Designing a nanobody against RlpA

The target is the probable endolytic peptidoglycan transglycosylase RlpA from the Cyanobacteriota/Melainabacteria group.

Target sequence: MLKTIGTTFSAAFLCTTLAVVSAIASPTVKDFSGNADYYANCYHGKKTASGALHDKTKFMAAHRTLPFGTKVRITHRKTKKQCVVVINDRGPFTADRVIDVSYAAAQELGIVSGSKMVDCEVIAED

Starting nanobody, numbered sequentially along the chain: EVQLQASGGGLVQAGGSLRLSCAASRSLSSLYSTGWYRQAPGKQRELVASILEDGTAFYPDSVKGRFAISRDNAENTVYLQMNSLKPEDTAVYYCNTNNRRGDEFWGQGTQVTVSS

The two are predicted to dock like this:
């Protein structure tokens, strides 16, 4: 009547605890990077693909596929300036740009002149 | 959360003037821009005027030279002075504001009716 036991398998708890920490961290965050540009002044007051009006004084942006209403945190790669925009339009449809932003966002990011390379992080809705 | 109250609409003859007010429930210094939109029956909503926190204002050509937007930070109020009104200016006017976090807030409309 002896328990040959398997006391050697307490290590299973240690392995389980380490794995749990890693597995929880992969939600639906969609990051992307590339060149940004901004809307020309003639678009001020024009209807976007979402039906909302483009307002150069709002923090709005175009993206090819992100759902309308999605918030995106944009960080200038060099200066680390940031802003948050709401996707309400489609585009840009050129391969060299990843997002087009309102003039207000472009001013906050410092992309009206100079380098336009940005890193973008999709913000989860509450 | 920002509450906006638009007021000052009414009936006026062509060539007349009205001043709309948009009172904010929070300090204007916490907001990035405030603007006025309008929508006539059966028409698309259109932008009428915007003003930034630094006082810079923007207008479409349809109202440039006739409308002036201003802000009073002590009263937390944005004004739209509308001069030389035309029957085509008849619409419900809405004020709207935003912050740098991409949040947007809308007021209730105020009716402006310009008779010929």
């Amino acid at each position: 009547m002896l328990k040959t036991i398997g006391t050697t398998f307490s290590a299973a708890f240690l392995c389980t605890t380490l794995a749990v920490v890693s597995a929880i961290a992969s939600p639906t965050v969609k990051d992307f990077s590339g060149n940004a540009d901004y809307y020309a002044n003639c678009y001020h007051g024009k209807k976007t693909a979402s039906g909302a009006l483009h307002d150069k004084t709002k923090f709005m942006a175009a993206h090819r596929t992100l759902p309308f209403g999605t918030k995106v945190r944009i960080t200038h790669r060099k200066t680390k300036k940031q802003c948050v925009v709401v996707i309400n339009d489609r585009g840009p449809f050129t391969a060299d740009r990843v997002i087009d932003v309102s003039y207000a966002a472009a001013q906050e990011l410092g992309i009206v002149s100079g380098s336009k390379m940005v890193d973008c992080e999709v913000i989860a809705e509450d | 959360e920002v509450q906006l109250q638009a007021s000052g609409g009414g009936l006026v003859q062509a060539g007349g003037s009205l001043r709309l007010s948009c009172a904010a429930s929070r300090s204007l210094s916490s907001l990035y821009s405030t603007g006025w939109y309008r929508q006539a029956p059966g028409k698309q909503r259109e932008l009428v005027a915007s003003i930034l926190e630094d006082g810079t204002a923007f207008y479409p050509d349809s109202v440039k030279g006739r409308f002036a937007i201003s802000r009073d930070n002590a009263e937390n109020t944005v004004y739209l002075q509308m001069n030389s009104l035309k029957p085509e200016d008849t619409a419900v006017y809405y004020c709207n504001t935003n912050n740098r976090r991409g949040d947007e807030f809308w007021g209730q409309g105020t009716q402006v009716t310009v008779s010929s």

Every structure and binding effect described here is computed, not measured.

Design 1. The starting nanobody is the parent, meaning the best design so far, and it receives G102L and D103S in CDR3. Gly102 only grazes the target's Phe59, Lys71, Val84 and Val86, while Asp103 forms a salt bridge with Lys71. Do these substitutions tighten or loosen the modelled complex? Result: They are predicted to tighten it, and this design becomes the parent. Leu102 rests against the target's Phe59, Lys71, Val84 and Val85, and Ser103 makes no lasting contact. Covering this largely hydrophobic patch plausibly outweighs the lost salt bridge, though neither substitution is tested alone.

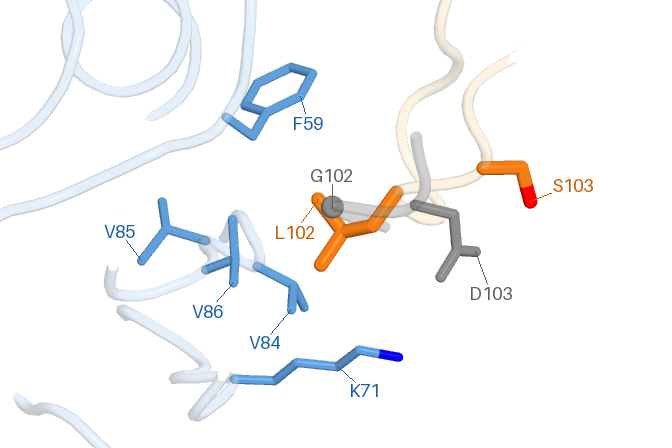
G102L and D103S, with old side chains in gray, new ones in orange, and the target's Phe59, Lys71, Val84, Val85 and Val86 in blue. Only one of the repeated predictions is pictured each time, with dashes for its possible hydrogen bonds; the text goes by what most predictions agree on, which may be fewer bonds.

Design 2. I51V shortens a CDR2 residue that only brushes the target's Thr57. Does it compromise binding relative to the parent? Result: No, predicted binding is about the same, and the parent keeps Ile51. Valine brushes Thr57 just as lightly, so the missing carbon probably contributes little to the interface.

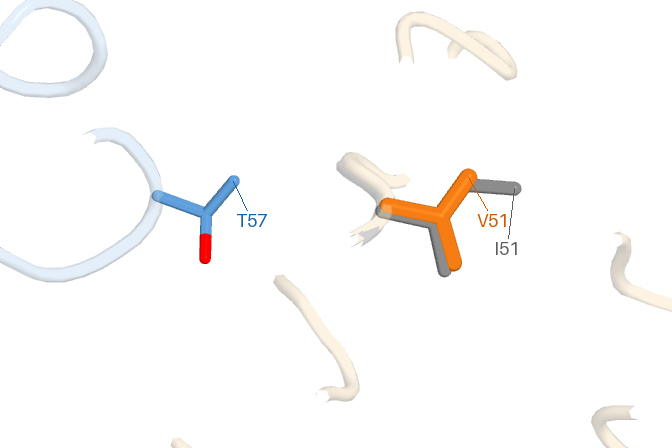
I51V beside the target's Thr57.

Design 3. N98A trims a CDR3 residue that, in the parent, makes only glancing contact with the target's Thr57, Lys58 and Phe59. Does it reduce affinity? Result: No, predicted affinity increases, and Ala98 is carried forward in the new parent. The alanine sits against the target's Lys58, as the binder's Glu104 now does too, although the binder's Ser33 loses its hydrogen bond to the backbone of Thr57. A methyl group may suit the lysine's hydrocarbon stem better than a polar amide with no steady partner.

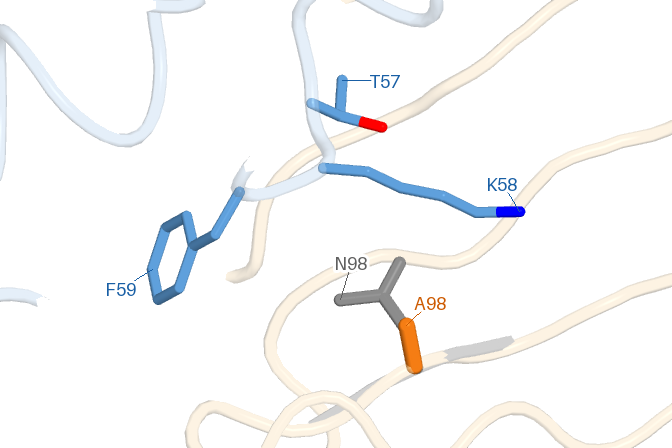
N98A with the target's Thr57, Lys58 and Phe59.

Design 4. T56S in CDR2 comes with L102G in CDR3. Thr56 skims the target's Tyr103, and Leu102 covers the target's Phe59, Lys71, Val84 and Val85. Is this pair bad news for binding? Result: Yes, predicted binding suffers greatly, and the parent stays. Ser56 has no stable contact, and Gly102 hardly reaches the hydrophobic patch. The binder's Tyr32 and Asp54 lose their hydrogen bonds to the target's Gln107, and the binder's Arg101 comes near the target's like-charged Arg73. Uncovering the patch is a likely cause, consistent with design 1, but T56S may contribute.

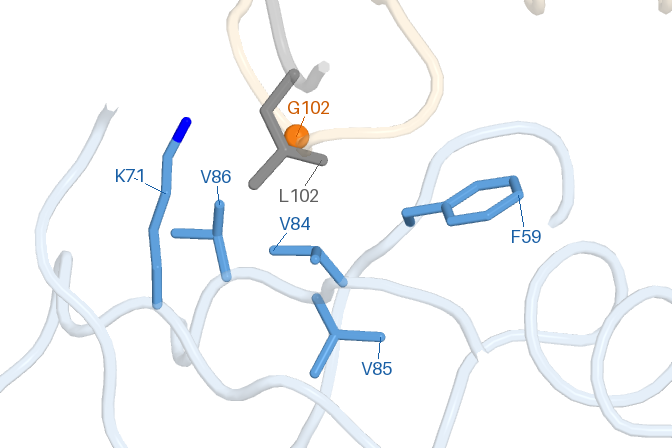
L102G with the target's Phe59, Lys71, Val84, Val85 and Val86.

Design 5. L52F puts an aromatic ring in CDR2, where Leu52 lies against the target's Thr57 and Tyr103. How does it affect the bound state? Result: The bound state is predicted to be strongly destabilised, so Leu52 stays. The variant has no reliable placement on the target, and its contacts cannot be read. Both residues are hydrophobic, which suggests a problem of shape: a broad, rigid ring may not fit where leucine does.

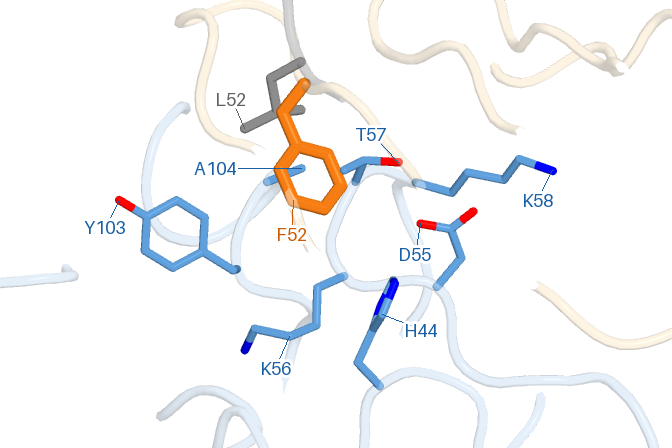
L52F laid onto the parent's pose, near target residues including Thr57 and Tyr103.

Design 6. D54H replaces a CDR2 aspartate that hydrogen-bonds to Gln107, on a target helix. Does it tighten or loosen the modelled complex? Result: It loosens the modelled complex considerably and is not kept. His54 finds no steady partner. The binder's Tyr32 also leaves the target's Ala104 and Gln107 for Lys58 and the backbone of Phe59, and the binder's Phe58 loses its backbone hydrogen bond to the target's His44. A compact carboxylate is a good acceptor for glutamine's amide, and the bulkier histidine apparently cannot reproduce that geometry.

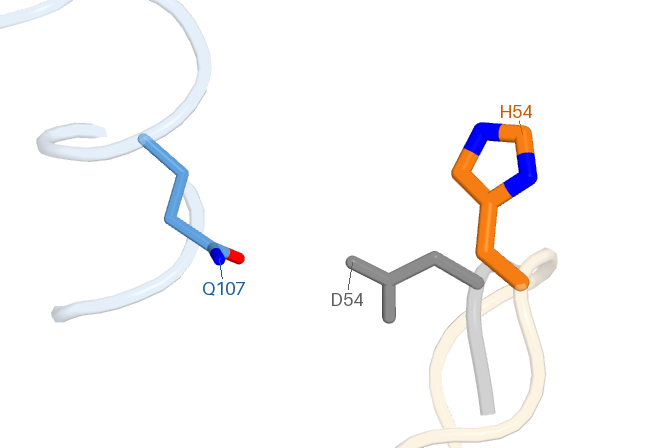
D54H beside the target's Gln107.

Design 7. I51P in CDR2 is paired with R100N in CDR3. Ile51 lightly touches the target's Thr57, while Arg100 leans on the target's Phe59 and Glu108 and forms a salt bridge with the latter. Does the pair compromise binding? Result: Yes, predicted binding is far worse, and the parent is retained. No trustworthy bound arrangement emerges. Asparagine lacks arginine's reach and charge, and proline could distort the strand leading into the CDR2 loop, so either might be responsible.

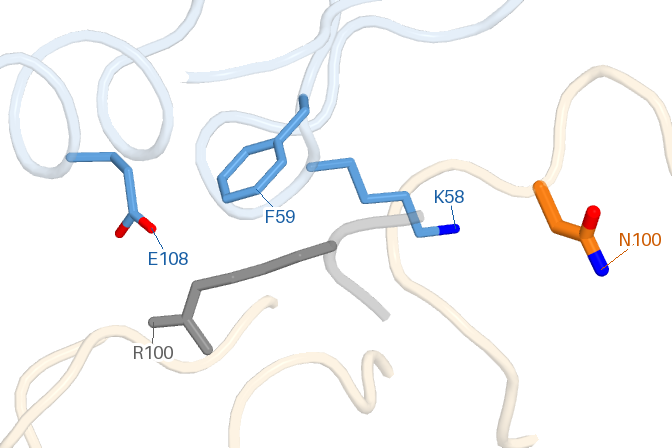
R100N laid onto the parent's pose, with the target's Lys58, Phe59 and Glu108.

Design 8. D54G in CDR2 accompanies N96L at the base of CDR3. Asp54 hydrogen-bonds to the target's Gln107, and Asn96 to the target's Lys58. Do these substitutions reduce affinity? Result: Yes, predicted affinity falls sharply, and neither is kept. The model cannot place this binder with confidence. Neither glycine nor leucine offers a side-chain hydrogen bond, so the loss of polar anchors is a reasonable explanation, though their shares cannot be separated.

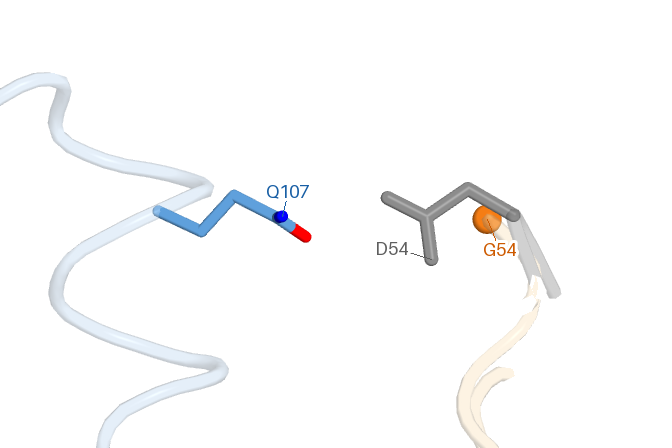
D54G laid onto the parent's pose, beside the target's Gln107.

Design 9. Y59K changes a CDR2 tyrosine that has only faint contact with the target's His44. Is it bad news for binding? Result: Yes, predicted binding suffers badly, and Tyr59 remains. No convincing complex is found, and so faint a contact does not explain the loss. The tyrosine may instead support the nanobody's own structure around the neighbouring Phe58.

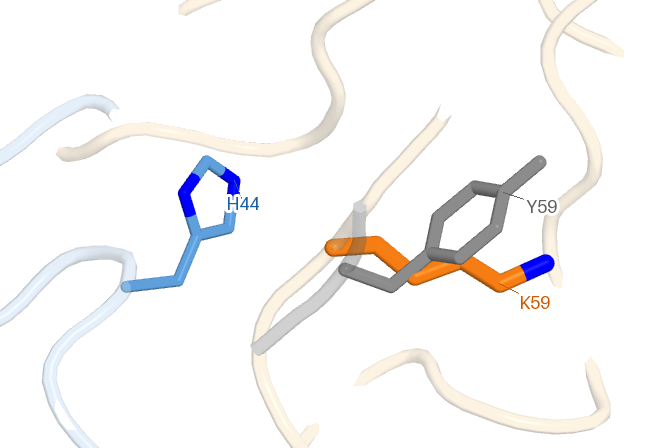
Y59K laid onto the parent's pose, beside the target's His44.

Design 10. L102M and E104Y both alter CDR3. Leu102 sits on the target's Phe59, Lys71, Val84 and Val85, and Glu104 lies along the target's Lys58, forming a salt bridge. What happens to the bound state? Result: It is heavily destabilised in the prediction, and the parent stands. The variant's position on the target is uncertain. Tyrosine gives up the charge that complements Lys58, and flexible methionine may fit the patch less snugly than branched leucine. Either could account for the decline.

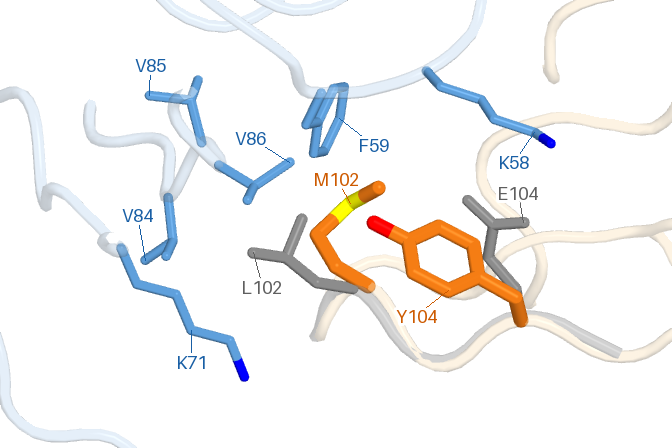
L102M and E104Y laid onto the parent's pose, with the target's Lys58, Phe59, Lys71, Val84, Val85 and Val86.

Design 11. D54S in CDR2 comes with A98N in CDR3. Asp54 hydrogen-bonds to the target's Gln107, and Ala98 rests on the target's Lys58. Does the pair tighten or loosen the modelled complex? Result: It loosens the modelled complex markedly, and both are dropped. The binder shifts, with Ser54 hydrogen-bonding to the target's Glu108 and Asn98 to Lys58. The binder's Tyr32 moves from the target's Ala104 and Gln107 to Val84. The new hydrogen bonds seem not to compensate for the displaced interface. Design 3 already favors alanine at 98, so the serine's own effect is unclear.

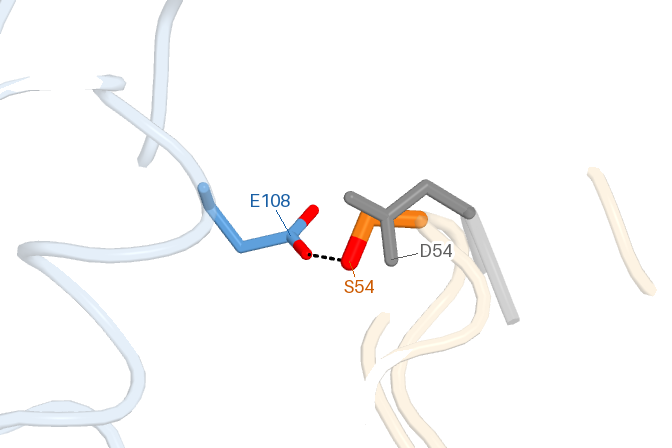
D54S with the target's Glu108, the parent laid onto the variant's pose.

Design 12. L52Y places a ring bearing a hydroxyl where the binder's Leu52 meets the target's Thr57 and Tyr103. Does it compromise binding? Result: Yes, predicted binding is severely compromised, and leucine is retained. The model settles on no dependable pose. Tyrosine and phenylalanine each fare poorly as single substitutions, which supports the inference that this spot has little room for an aromatic ring.

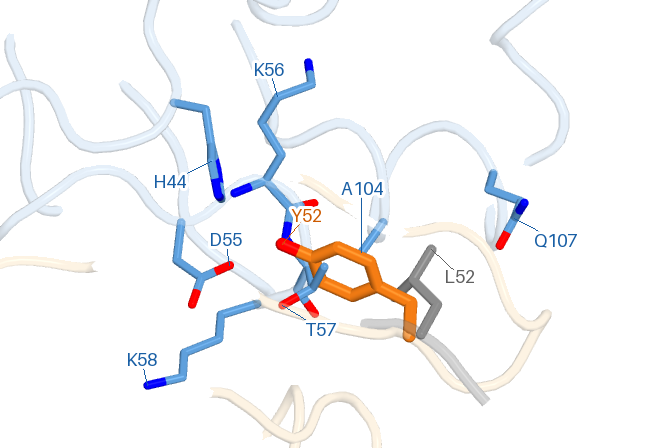
L52Y laid onto the parent's pose, near target residues including Thr57, Ala104 and Gln107.

Design 13. F58H exchanges one ring for another in CDR2. Phe58 nestles among the target's Asn41, His44, Lys56, Thr57 and Tyr103, and its backbone hydrogen-bonds to His44. Does the substitution reduce affinity? Result: Yes, predicted affinity drops steeply, so Phe58 stays. The binding geometry is left unresolved. Histidine is smaller and more polar, so it probably fills this space less well and costs more to remove from water.

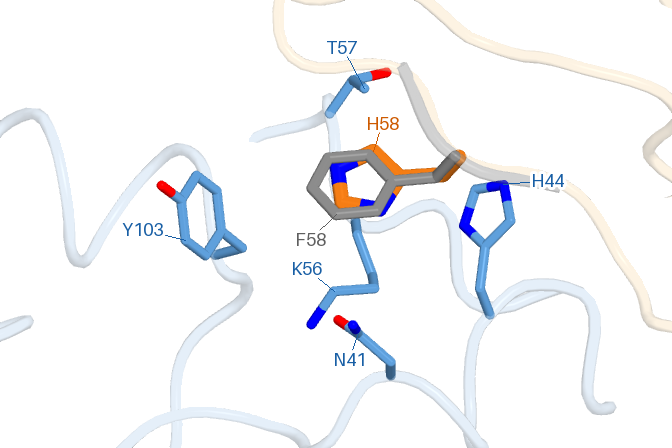
F58H laid onto the parent's pose, with the target's Asn41, His44, Lys56, Thr57 and Tyr103.

Design 14. S50K lengthens a CDR2 residue that hydrogen-bonds to the target's Asp55 and sits against Thr57. Is it bad news for binding? Result: Yes, predicted binding is much poorer, and Ser50 is kept. The variant cannot be positioned reliably. Lysine could in principle pair with Asp55, but it is probably too long for serine's space, and its charge might approach the target's Lys58.

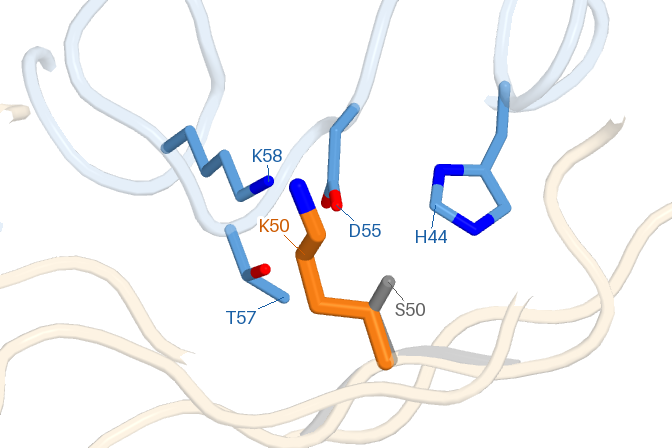
S50K laid onto the parent's pose, with the target's His44, Asp55, Thr57 and Lys58.

Design 15. Y32L in CDR1 joins L52Q in CDR2. Tyr32 lies against the target's Phe59 and Ala104 and hydrogen-bonds to Gln107, while Leu52 contacts the target's Thr57 and Tyr103. How does the bound state respond? Result: It is predicted to be greatly destabilised, and the parent is unchanged. No well-defined complex appears. Leucine at 32 lacks tyrosine's ring and hydroxyl, and glutamine at 52 brings an amide into a nonpolar contact. Both are plausible costs, but neither is isolated.

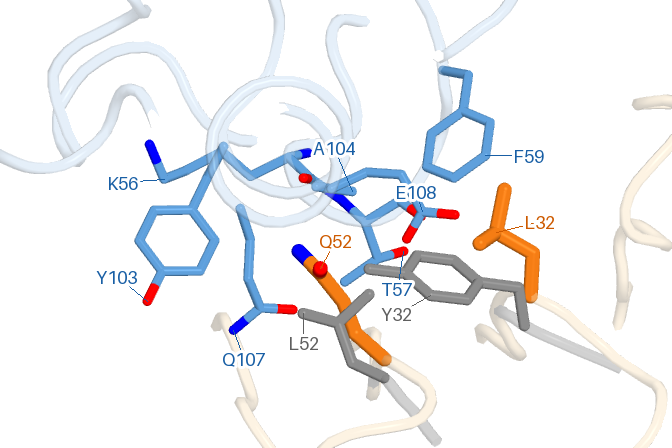
Y32L and L52Q laid onto the parent's pose, near target residues including Thr57, Phe59, Tyr103, Ala104 and Gln107.

Design 16. S50P and F58L both fall in CDR2. Ser50 hydrogen-bonds to the target's Asp55 and touches Thr57, and Phe58 fills the space among the target's Asn41, His44, Lys56, Thr57 and Tyr103. Do they tighten or loosen the modelled complex? Result: They are predicted to loosen it substantially, and neither is adopted. The model offers no credible pose. Proline removes the hydroxyl and may strain the backbone, while leucine lacks phenylalanine's broad face. The loss cannot be assigned to one of them.

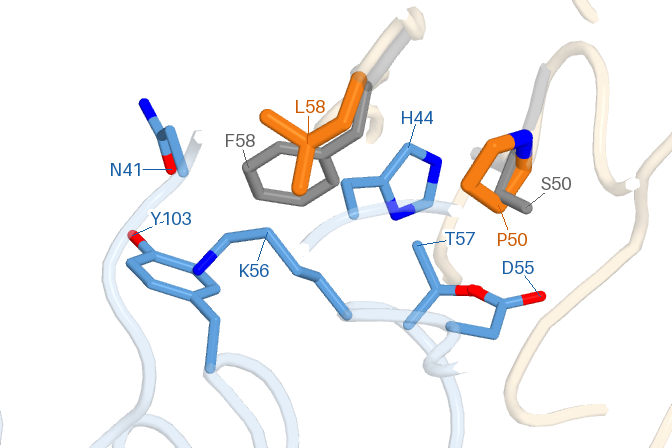
F58L and S50P laid onto the parent's pose, with the target's Asn41, His44, Asp55, Lys56, Thr57 and Tyr103.

The best overall is design 3, carrying N98A, G102L and D103S. It is predicted to bind far better than the starting nanobody, and its modelled interface is of moderate confidence.

Final sequence: EVQLQASGGGLVQAGGSLRLSCAASRSLSSLYSTGWYRQAPGKQRELVASILEDGTAFYPDSVKGRFAISRDNAENTVYLQMNSLKPEDTAVYYCNTANRRLSEFWGQGTQVTVSS

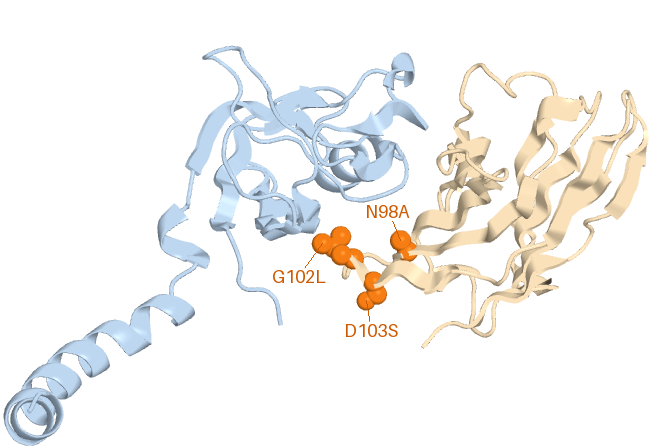
The whole final complex, with the target in pale blue, the binder in pale orange and the side chains that differ from the start as orange spheres.

What does this target want from a binder? The predictions favor close-fitting nonpolar side chains: leucine at 102 on the target's Phe59 and Val84 patch, leucine at 52 against Thr57 and Tyr103, phenylalanine at 58 beside His44, and a small alanine at 98 against Lys58. The evidence for Leu102 comes only from paired substitutions.

Around these, the predictions favor matched polar groups, with a small serine at 50 for the target's Asp55 and an aspartate at 54 for Gln107. The modelled interface also uses the binder's Tyr32 for Gln107, Arg100 for Glu108, and Asn96 and Glu104 for Lys58, although none of these is changed alone. The binder's Ser33, Tyr37 and Leu47 contact the target too and are untested.

The predictions argue against aromatic rings at binder position 52, histidine at 54 or 58, and lysine at 50 or 59. Proline at 50 or 51 is suspect, though tried only in pairs. Light contact is no guarantee that a position is free to change: in the model, position 51 tolerates valine, while replacing Tyr59 with lysine is very costly.